Editing an antibody Fv against NrdH-redoxin

The target was NrdH-redoxin: MTRVVLYGRAGCHLCDEAREVVRTVCDETGADWSEVDIDTAQHPGRDLVGELGELVPVVEVDGVQQGYWRIDANRLRRTLTPAGPRPLA

The starting Fv, numbered sequentially along each chain, was: VH: QVQLQESGAGLVKPSETLSLTCGVAGGYDGDSFWSWIRQPPGKGLEWIGEIFDEGRVPYNPSLKSRVTISVDTSKSQFSLKLSSVTAADTAVYYCARWEWDSGSDDDFYYWGQGTLVTVSS VL: DIQMTQSPSILSASVGDRVTITCRASQSFIGQLAWYQQKPGKAPTLVIYDDSTDTSGVPSRFSGTESGTEFTLTISSLQPDDFATYYCQQLQRPPHTFGQGTKLEIK

The predicted pose of the binder on its target:
């Protein structure tokens, strides 16, 4: 199963920037990733345009949102890199 | 070093428009979230909205019909307008800056000093 | 929208006590939650953000945890300067909602 999903749309400059971040970090960490165009994708049970249309680009890791608009490479890398327990979690 | 200062009228009549400006010493940066937050006297904090990348301006849904946030990058200022005010809009208004540049794990959230705006006849 | 429910509303404690304040989110997320301290008449100040605790001037007695929808702020040995009101804020997506606040009072 793909760990990282980038939700975006065509003609979106922030989505282009986010794609480069996701690609780079996933190459570094060995994580699989995919991109979903919210305007054309069919997703049973979710209205992607209604849910995400004002937030794209959105990155999810294991189904949990990890950011919107400008994606932080270091935070994404930390999420994808195995580590000890999160502080006091 | 970013420093924020709110300015505007401290008294606004009901039904009129509350208008505030936040001056940004150190310069406006389009890669930051520039926010307005308010706090009625003795009450909690309420996020009003933000501006990012000059064109992305999400608002609190409860205020969306009455609020406008804008930026003038040539003056390093961003602004809040809240129309059709009532006594319920009396609050301390803060501008704030947040950015998630984690190159050094420095997610700054700087707040202005706040300015009280009273809505009264 | 993500709603934040903060508890308790008021917490009475003595210097030296260990105290814990909780924010519960209406949906789970990882990171991008801030804790603020606010003294009367002052703007809030950042105490803890996300998995970053290297903010200058933040005493080591402040720590945070997160698990699913539950986020906590712990002060391990309460000092006189810590009596204030504390807020959480989720920064995961707009609207960037705050918890209702916890007033930490001297017992």
């Amino acid at each position: 199963m793909t760990r990282v999903v980038l939700y975006g749309r065509a003609g979106c400059h922030l989505c282009d920037e986010a794609r480069e971040v996701v690609r780079t970090v996933c190459d570094e960490t060995g994580a699989d990733w995919s991109e979903v165009d919210i305007d054309t994708a069919q997703h049973p049970g979710r209205d992607l345009v209604g849910e995400l249309g004002e937030l794209v680009p959105v990155v999810e890791v294991d189904g949990v949102q990890q950011g919107y608009w400008r994606i932080d490479a270091n935070r994404l890398r930390r999420t994808l890199t195995p580590a000890g327990p999160r502080p006091l979690a | 070093q970013v420093q924020l200062q709110e300015s505007g009228a401290g008294l606004v009549k009901p039904s009129e428009t509350l208008s505030l400006t936040c001056g940004v010493a150190g310069g406006y940066d389009g890669d930051s979230f520039w926010s307005w937050i308010r706090q009625p006297p003795g009450k909690g904090l309420e996020w009003i909205g933000e501006i990012f990348d000059e064109g992305r301006v999400p608002y609190n849904p409860s205020l969306k019909s009455r609020v406008t946030i804008s930026v003038d990058t040539s003056k390093s200022q961003f602004s809040l307008k809240l129309s059709s005010v009532t006594a319920a809009d009396t609050a301390v208004y803060y501008c704030a800056r947040w950015e998630w540049d984690s190159g050094s794990d420095d997610d700054f959230y700087y707040w202005g000093q706040g300015t009280l705006v009273t809505v009264s006849s | 929208d993500i709603q934040m429910t903060q508890s308790p509303s008021i917490l009475s404690a003595s210097v030296g006590d260990r105290v814990t304040i909780t924010c519960r989110a209406s949906q789970s997320f990882i990171g991008q939650l801030a804790w603020y301290q606010q003294k009367p008449g002052k703007a809030p100040t950042l105490v803890i953000y996300d998995d970053s605790t290297d903010t200058s001037g933040v005493p080591s007695r402040f720590s945070g945890t997160e698990s699913g929808t539950e986020f906590t702020l712990t002060i391990s040995s309460l000092q006189p300067d810590d009596f204030a009101t504390y807020y959480c804020q989720q920064l995961q997506r707009p609207p960037h909602t705050f918890g209702q606040g916890t007033k930490l009072e001297i017992k």

Nothing was measured in the laboratory; every structure and outcome here was predicted by computer.

The first step changed H:Asp105 to Leu (H: and L: mark the binder's heavy and light chains; unprefixed residues are the target's). This CDR-H3 aspartate had no lasting contact with the target. With leucine installed, the binder was predicted to be equivalent to the reference, meaning the best design so far, on which each step was built. Leucine found no partner either, which probably explained the tie, and was not kept.

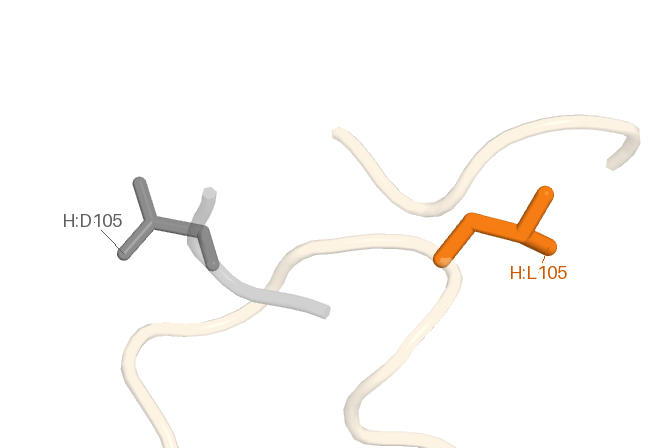
H:Asp105 to Leu, with the old binder laid onto the new pose, the old side chain gray and the new orange; target residues, otherwise blue, are too distant to appear. Dashes in these pictures mark polar contacts in a single prediction; the text counts only contacts that most of the models share.

Step 2 combined H:Arg56 to His, L:Phe29 to Leu and L:Arg93 to Gly. H:Arg56, in CDR-H2, lay against Leu14 and Trp69 and hydrogen-bonded to the Val56 backbone. L:Phe29 in CDR-L1 grazed Val64, and L:Arg93 in CDR-L3 hydrogen-bonded to Gln65. In this variant, predicted recognition of the target was poorer, so the reference stayed. The binder could not be placed reliably; losing either arginine's hydrogen bond might have contributed.

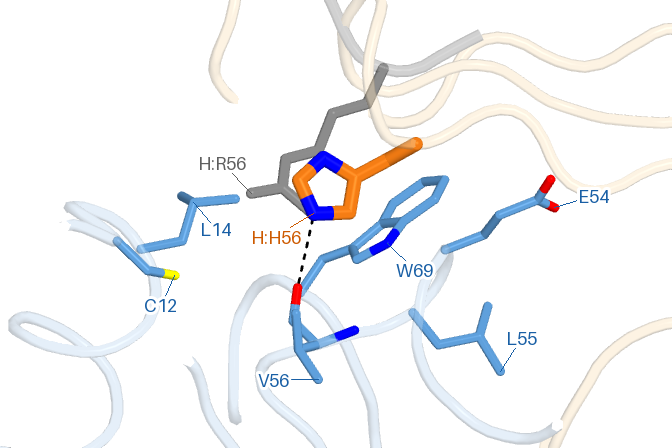
H:Arg56 to His, with target Leu14, Val56 and Trp69.

Step 3 changed H:Glu50 to Tyr in CDR-H2 and L:Pro94 to Tyr in CDR-L3. The glutamate hydrogen-bonded to Tyr68, while the proline rested on Leu55 and Tyr68. Carrying both tyrosines, the binder was expected to be far weaker than the reference, and was dropped. No dependable pose emerged. Large rings may have crowded Tyr68, though neither edit could be blamed alone.

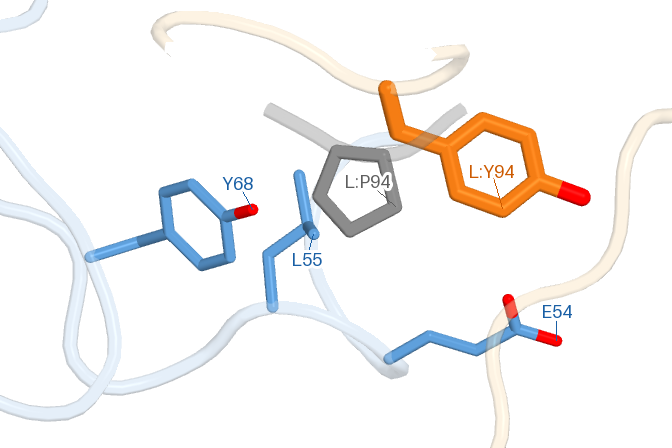
L:Pro94 to Tyr, with target Glu54, Leu55 and Tyr68.

Step 4 changed L:Tyr49 to Phe, at a framework position that hydrogen-bonded to Arg75. The edit made modelled binding no different and was not kept. Lacking the hydroxyl, phenylalanine only brushed Arg75, suggesting that the bond had been worth little.

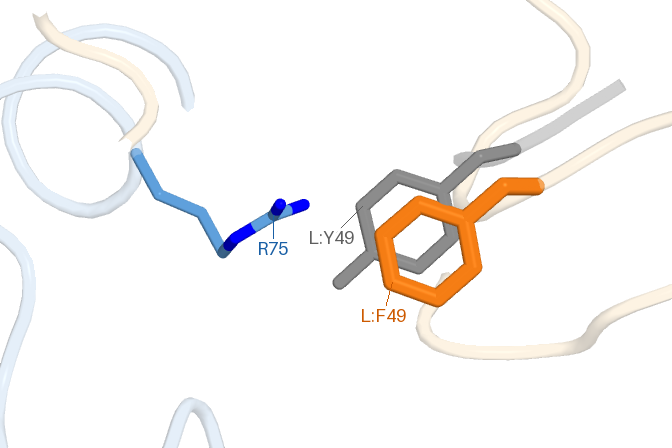
L:Tyr49 to Phe, beside target Arg75.

Step 5 changed H:Asp31 to Trp in CDR-H1, where the aspartate formed a salt bridge with Arg70. Computed binding under this edit was preserved, and the reference stood. Tryptophan lay against Arg70, and H:Glu50 gained contact with Trp69. Aromatic rings pair well with arginine, so packing may have compensated for the lost charge pair.

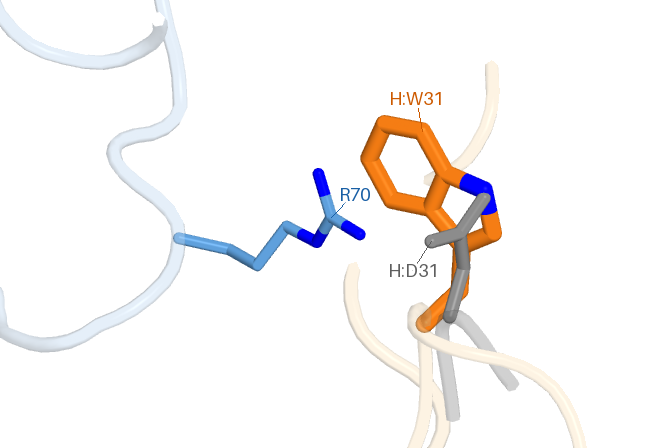
H:Asp31 to Trp, beside target Arg70.

Step 6 combined H:Arg56 to Val, H:Ser102 to Asn and L:Arg93 to Phe. H:Arg56 contacted Leu14, Val56 and Trp69, the CDR-H3 serine hydrogen-bonded to Asp72, and L:Arg93 bonded to Gln65. After these edits, the binder showed a predicted loss in affinity and was set aside. Its pose was too uncertain to read. Steps 2 and 6 removed the same two arginines, casting suspicion on the pair without separating them.

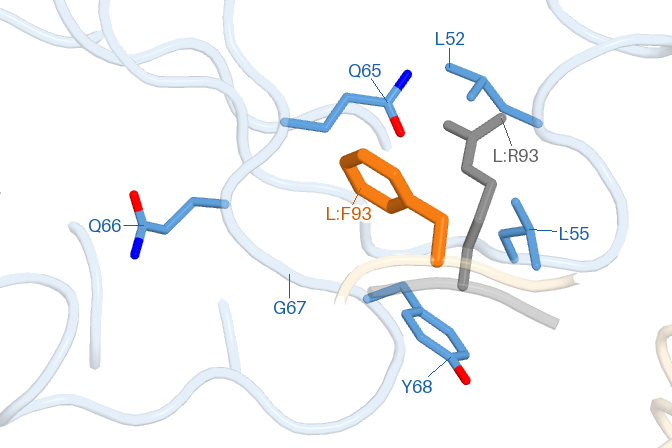
L:Arg93 to Phe, with target Leu55 and Gln65 through Tyr68.

Step 7 changed L:Ile30 to Leu in CDR-L1, where isoleucine sat against Val64. With leucine installed, the binder was expected to prove equivalent, so isoleucine stayed. Leucine also leaned on Val64, which apparently suited either hydrophobic shape.

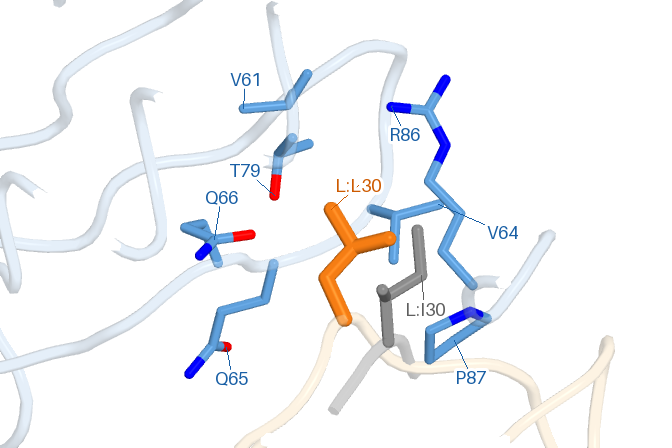
L:Ile30 to Leu, with target Val61, Val64 and Thr79.

Step 8 changed H:Trp100 to Ser and H:Ser102 to Gly, both in CDR-H3. The tryptophan lay against Arg70 and hydrogen-bonded to its backbone, while the serine bonded to Asp72. In this variant, modelled recognition equalled that of the reference, which remained. H:Ser100 kept the Arg70 bond and added one from its own backbone to Arg75. The glycine merely skimmed Asp72 and Arg75, and L:His96 lost its packing against Tyr68. Gains and losses may have cancelled.

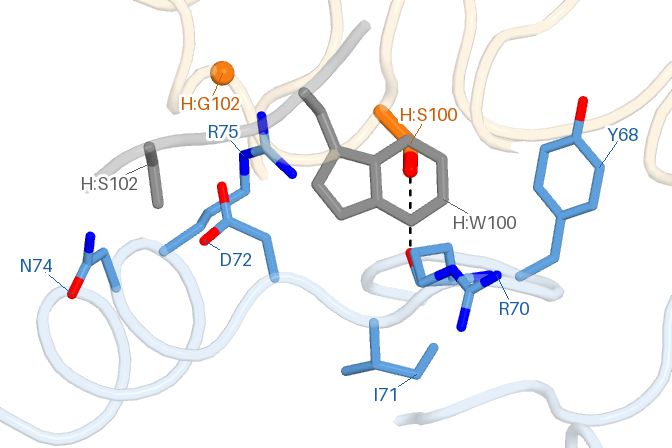
H:Trp100 to Ser and H:Ser102 to Gly, with target Arg70, Asp72 and Arg75.

Step 9 paired H:Phe52 to Tyr with H:Trp100 to Asn. The CDR-H2 phenylalanine rested on Trp69, and the tryptophan on Arg70. Carrying both edits, the binder was predicted to be no different, and neither was kept. Tyrosine touched Leu14, Trp69 and Arg70, hydrogen-bonding to the last, while asparagine bonded to Arg75 and the Arg70 backbone. The H:Ser102 backbone also bonded to Asp72. These gains were perhaps offset by H:Asp101 approaching the like-charged Asp72 and H:His96 losing its Tyr68 packing counterpart on the light chain, L:His96.

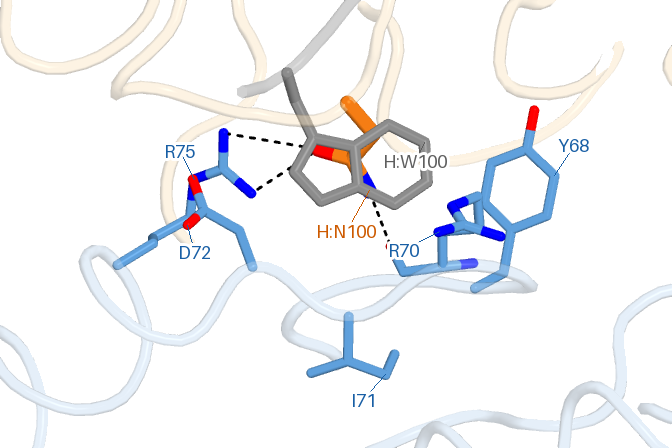
H:Trp100 to Asn, with target Arg70, Asp72 and Arg75.

Step 10 combined H:Ser102 to Glu, L:Phe29 to Tyr and L:Gln92 to Tyr. The serine bonded to Asp72, the phenylalanine grazed Val64, and the CDR-L3 glutamine held Gln65 through packing and hydrogen bonds involving both backbones. The edits made predicted binding no different and were left behind. The pose shifted, with H:Glu102 and L:Tyr29 lacking stable partners, L:Ile30 leaving Val64 and H:Glu50 meeting Trp69. L:Tyr92 preserved the Gln65 contacts, which may explain the tolerance.

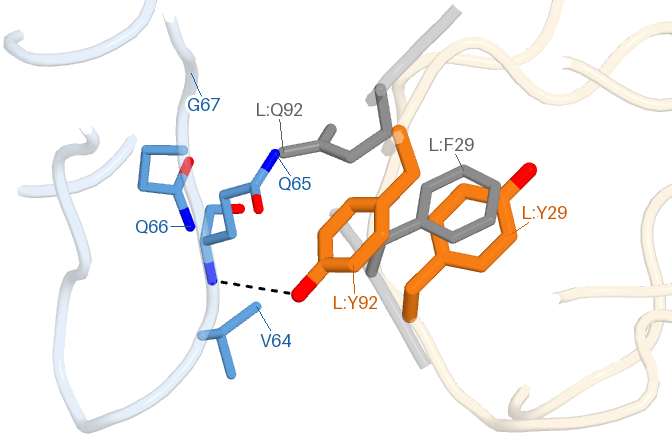
L:Gln92 to Tyr and L:Phe29 to Tyr, with target Val64 through Gly67.

Step 11 changed H:Phe52 to Asn and H:Glu99 to Leu. The phenylalanine rested on Trp69, whereas the CDR-H3 glutamate had no regular partner. Predicted binding under these edits was improved, and the variant became the reference. Asparagine touched both Leu14 and Trp69, while leucine made no lasting contact. H:Phe33 gained packing against Leu14 and Arg70, and H:Glu50 against Trp69, although H:Arg56 withdrew from Leu14 and Trp69. The smaller H:Asn52 may have let its neighbours settle closer, but removing the glutamate's charge could also have mattered.

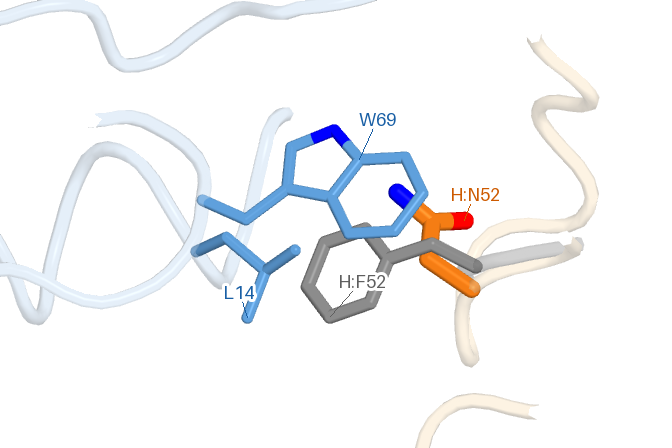
H:Phe52 to Asn, with target Leu14 and Trp69 and the old binder laid onto the new pose.

Step 12 combined H:Asp31 to Gln, H:Val57 to Asp and L:Leu91 to Tyr. By now H:Asp31 only brushed Arg70. The CDR-H2 valine hydrogen-bonded through its backbone to target Glu54, and the CDR-L3 leucine grazed Tyr68. After these edits, the binder showed a computed gain in affinity and became the reference. H:Gln31 still only brushed Arg70, L:Tyr91 grazed Tyr68 and Arg75, and H:Asp57 kept the backbone bond while placing a like charge near Glu54. These contacts did not explain the gain. It may have been indirect, since H:Arg56 returned to Trp69 and L:Glu66 formed a salt bridge with Arg86.

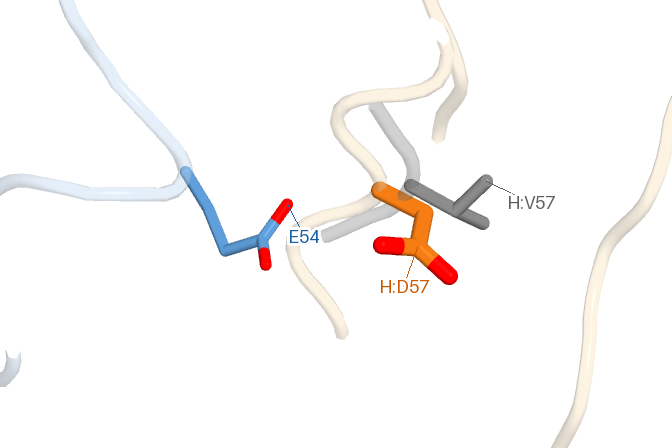
H:Val57 to Asp, beside target Glu54.

Step 13 combined H:Pro58 to Asp, L:Ile30 to Tyr and L:Asp50 to Ile. The CDR-H2 proline nestled against Glu54, Leu55 and Trp69, and the isoleucine lightly touched Arg75, Thr79 and Arg86. The CDR-L2 aspartate formed salt bridges with Arg75, Arg78 and Arg86. With these edits installed, the binder was predicted to be inferior and was discarded. L:Tyr30 bonded to the Val61 backbone and packed against Val61, Val64, Gln66 and Thr79, and L:Asp51 picked up Arg75. However, H:Asp58 scarcely reached Leu55 and Trp69, and L:Ile50 had no stable partner. The lost salt bridges, the lost proline packing, or both probably outweighed the gains.

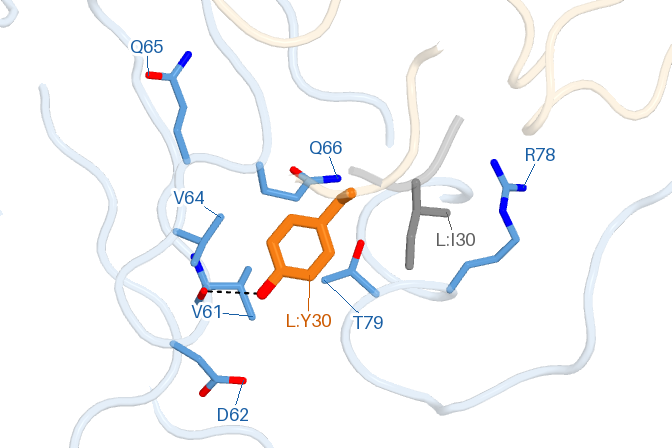
L:Ile30 to Tyr, with target Val61, Val64, Gln66 and Thr79.

Step 14 changed H:Arg56 to Leu and L:Asp51 to Gly. The arginine now lay against Glu54, Val56 and Trp69 and bonded to the Gly53 backbone, close to the like-charged Arg9. The CDR-L2 aspartate formed a salt bridge with Arg78. In this variant, predicted recognition equalled that of the reference, which was retained. Leucine still packed against Glu54 and Trp69, glycine made no lasting contact, and H:Pro58 left Leu55. Relief from repulsion by Arg9 may have balanced the losses.

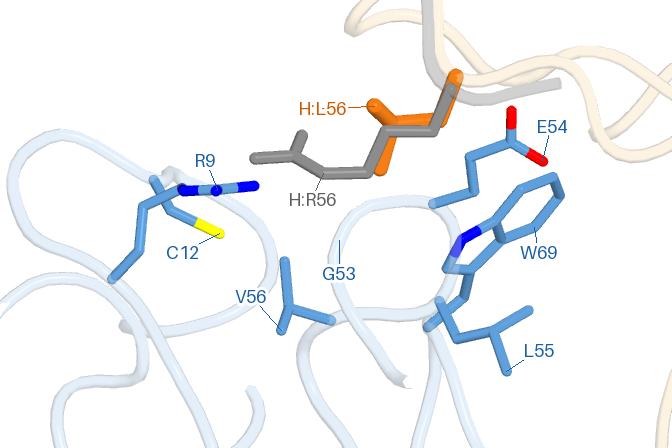
H:Arg56 to Leu, with target Arg9, Glu54 and Trp69.

Step 15 changed H:Trp100 to Gly, where the ring lay against Arg70. Carrying glycine, the binder was predicted to be stronger and became the reference. Glycine itself had no stable contact, but the backbones of H:Gln31 and H:Leu99 gained hydrogen bonds to Arg70. H:Asp101 bonded backbone to backbone with Asp72, and H:Asp105 no longer sat near that like charge. Glycine's flexibility probably let CDR-H3 settle against the target. Serine and asparagine had only tied here, alongside other edits and in an earlier reference, so the benefit may have required glycine itself or the intervening changes.

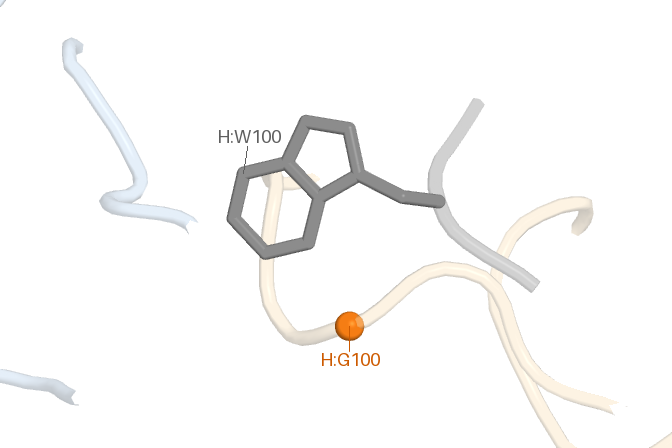
H:Trp100 to Gly, with the old binder laid onto the new pose and no target residue near enough to draw.

The best design overall came from step 15: VH: QVQLQESGAGLVKPSETLSLTCGVAGGYDGQSFWSWIRQPPGKGLEWIGEINDEGRDPYNPSLKSRVTISVDTSKSQFSLKLSSVTAADTAVYYCARWLGDSGSDDDFYYWGQGTLVTVSS VL: DIQMTQSPSILSASVGDRVTITCRASQSFIGQLAWYQQKPGKAPTLVIYDDSTDTSGVPSRFSGTESGTEFTLTISSLQPDDFATYYCQQYQRPPHTFGQGTKLEIK

It carried H:Asp31 to Gln, H:Phe52 to Asn, H:Val57 to Asp, H:Glu99 to Leu, H:Trp100 to Gly and L:Leu91 to Tyr. It was predicted to bind far better than the start, with moderate confidence in the modelled interface.

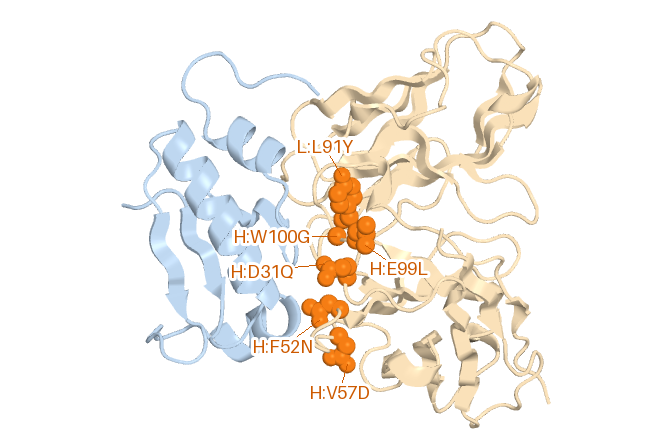
The whole final complex, with the target pale blue, the binder pale orange and side chains that differ from the start as orange spheres.

The predictions favored a binder that closely surrounded Tyr68, Trp69 and the nearby Leu14 and Leu55. H:Glu50 and L:His96 offered polar partners to Tyr68, while the aromatic H:Phe33 and the compact H:Asn52, H:Pro58 and L:Pro94 supplied packing. Along Arg70 to Asp72, they favored backbone hydrogen bonds from a flexible CDR-H3, with H:Gly100 the only edit to bring a gain on its own. Arg75, Arg78 and Arg86 were matched by the acidic L:Asp50 and L:Glu66, and Gln65 accepted either glutamine or tyrosine at L:92.

The clearest thing to avoid, by these predictions, was placing bulky rings at H:50 and L:94 together. They also disfavored an acid at H:58 combined with a hydrophobic residue at L:50, even with added packing from L:Tyr30. Both variants that replaced H:Arg56 and L:Arg93 together fared worse, although leucine at H:56 was tolerated in a later reference that retained L:Arg93.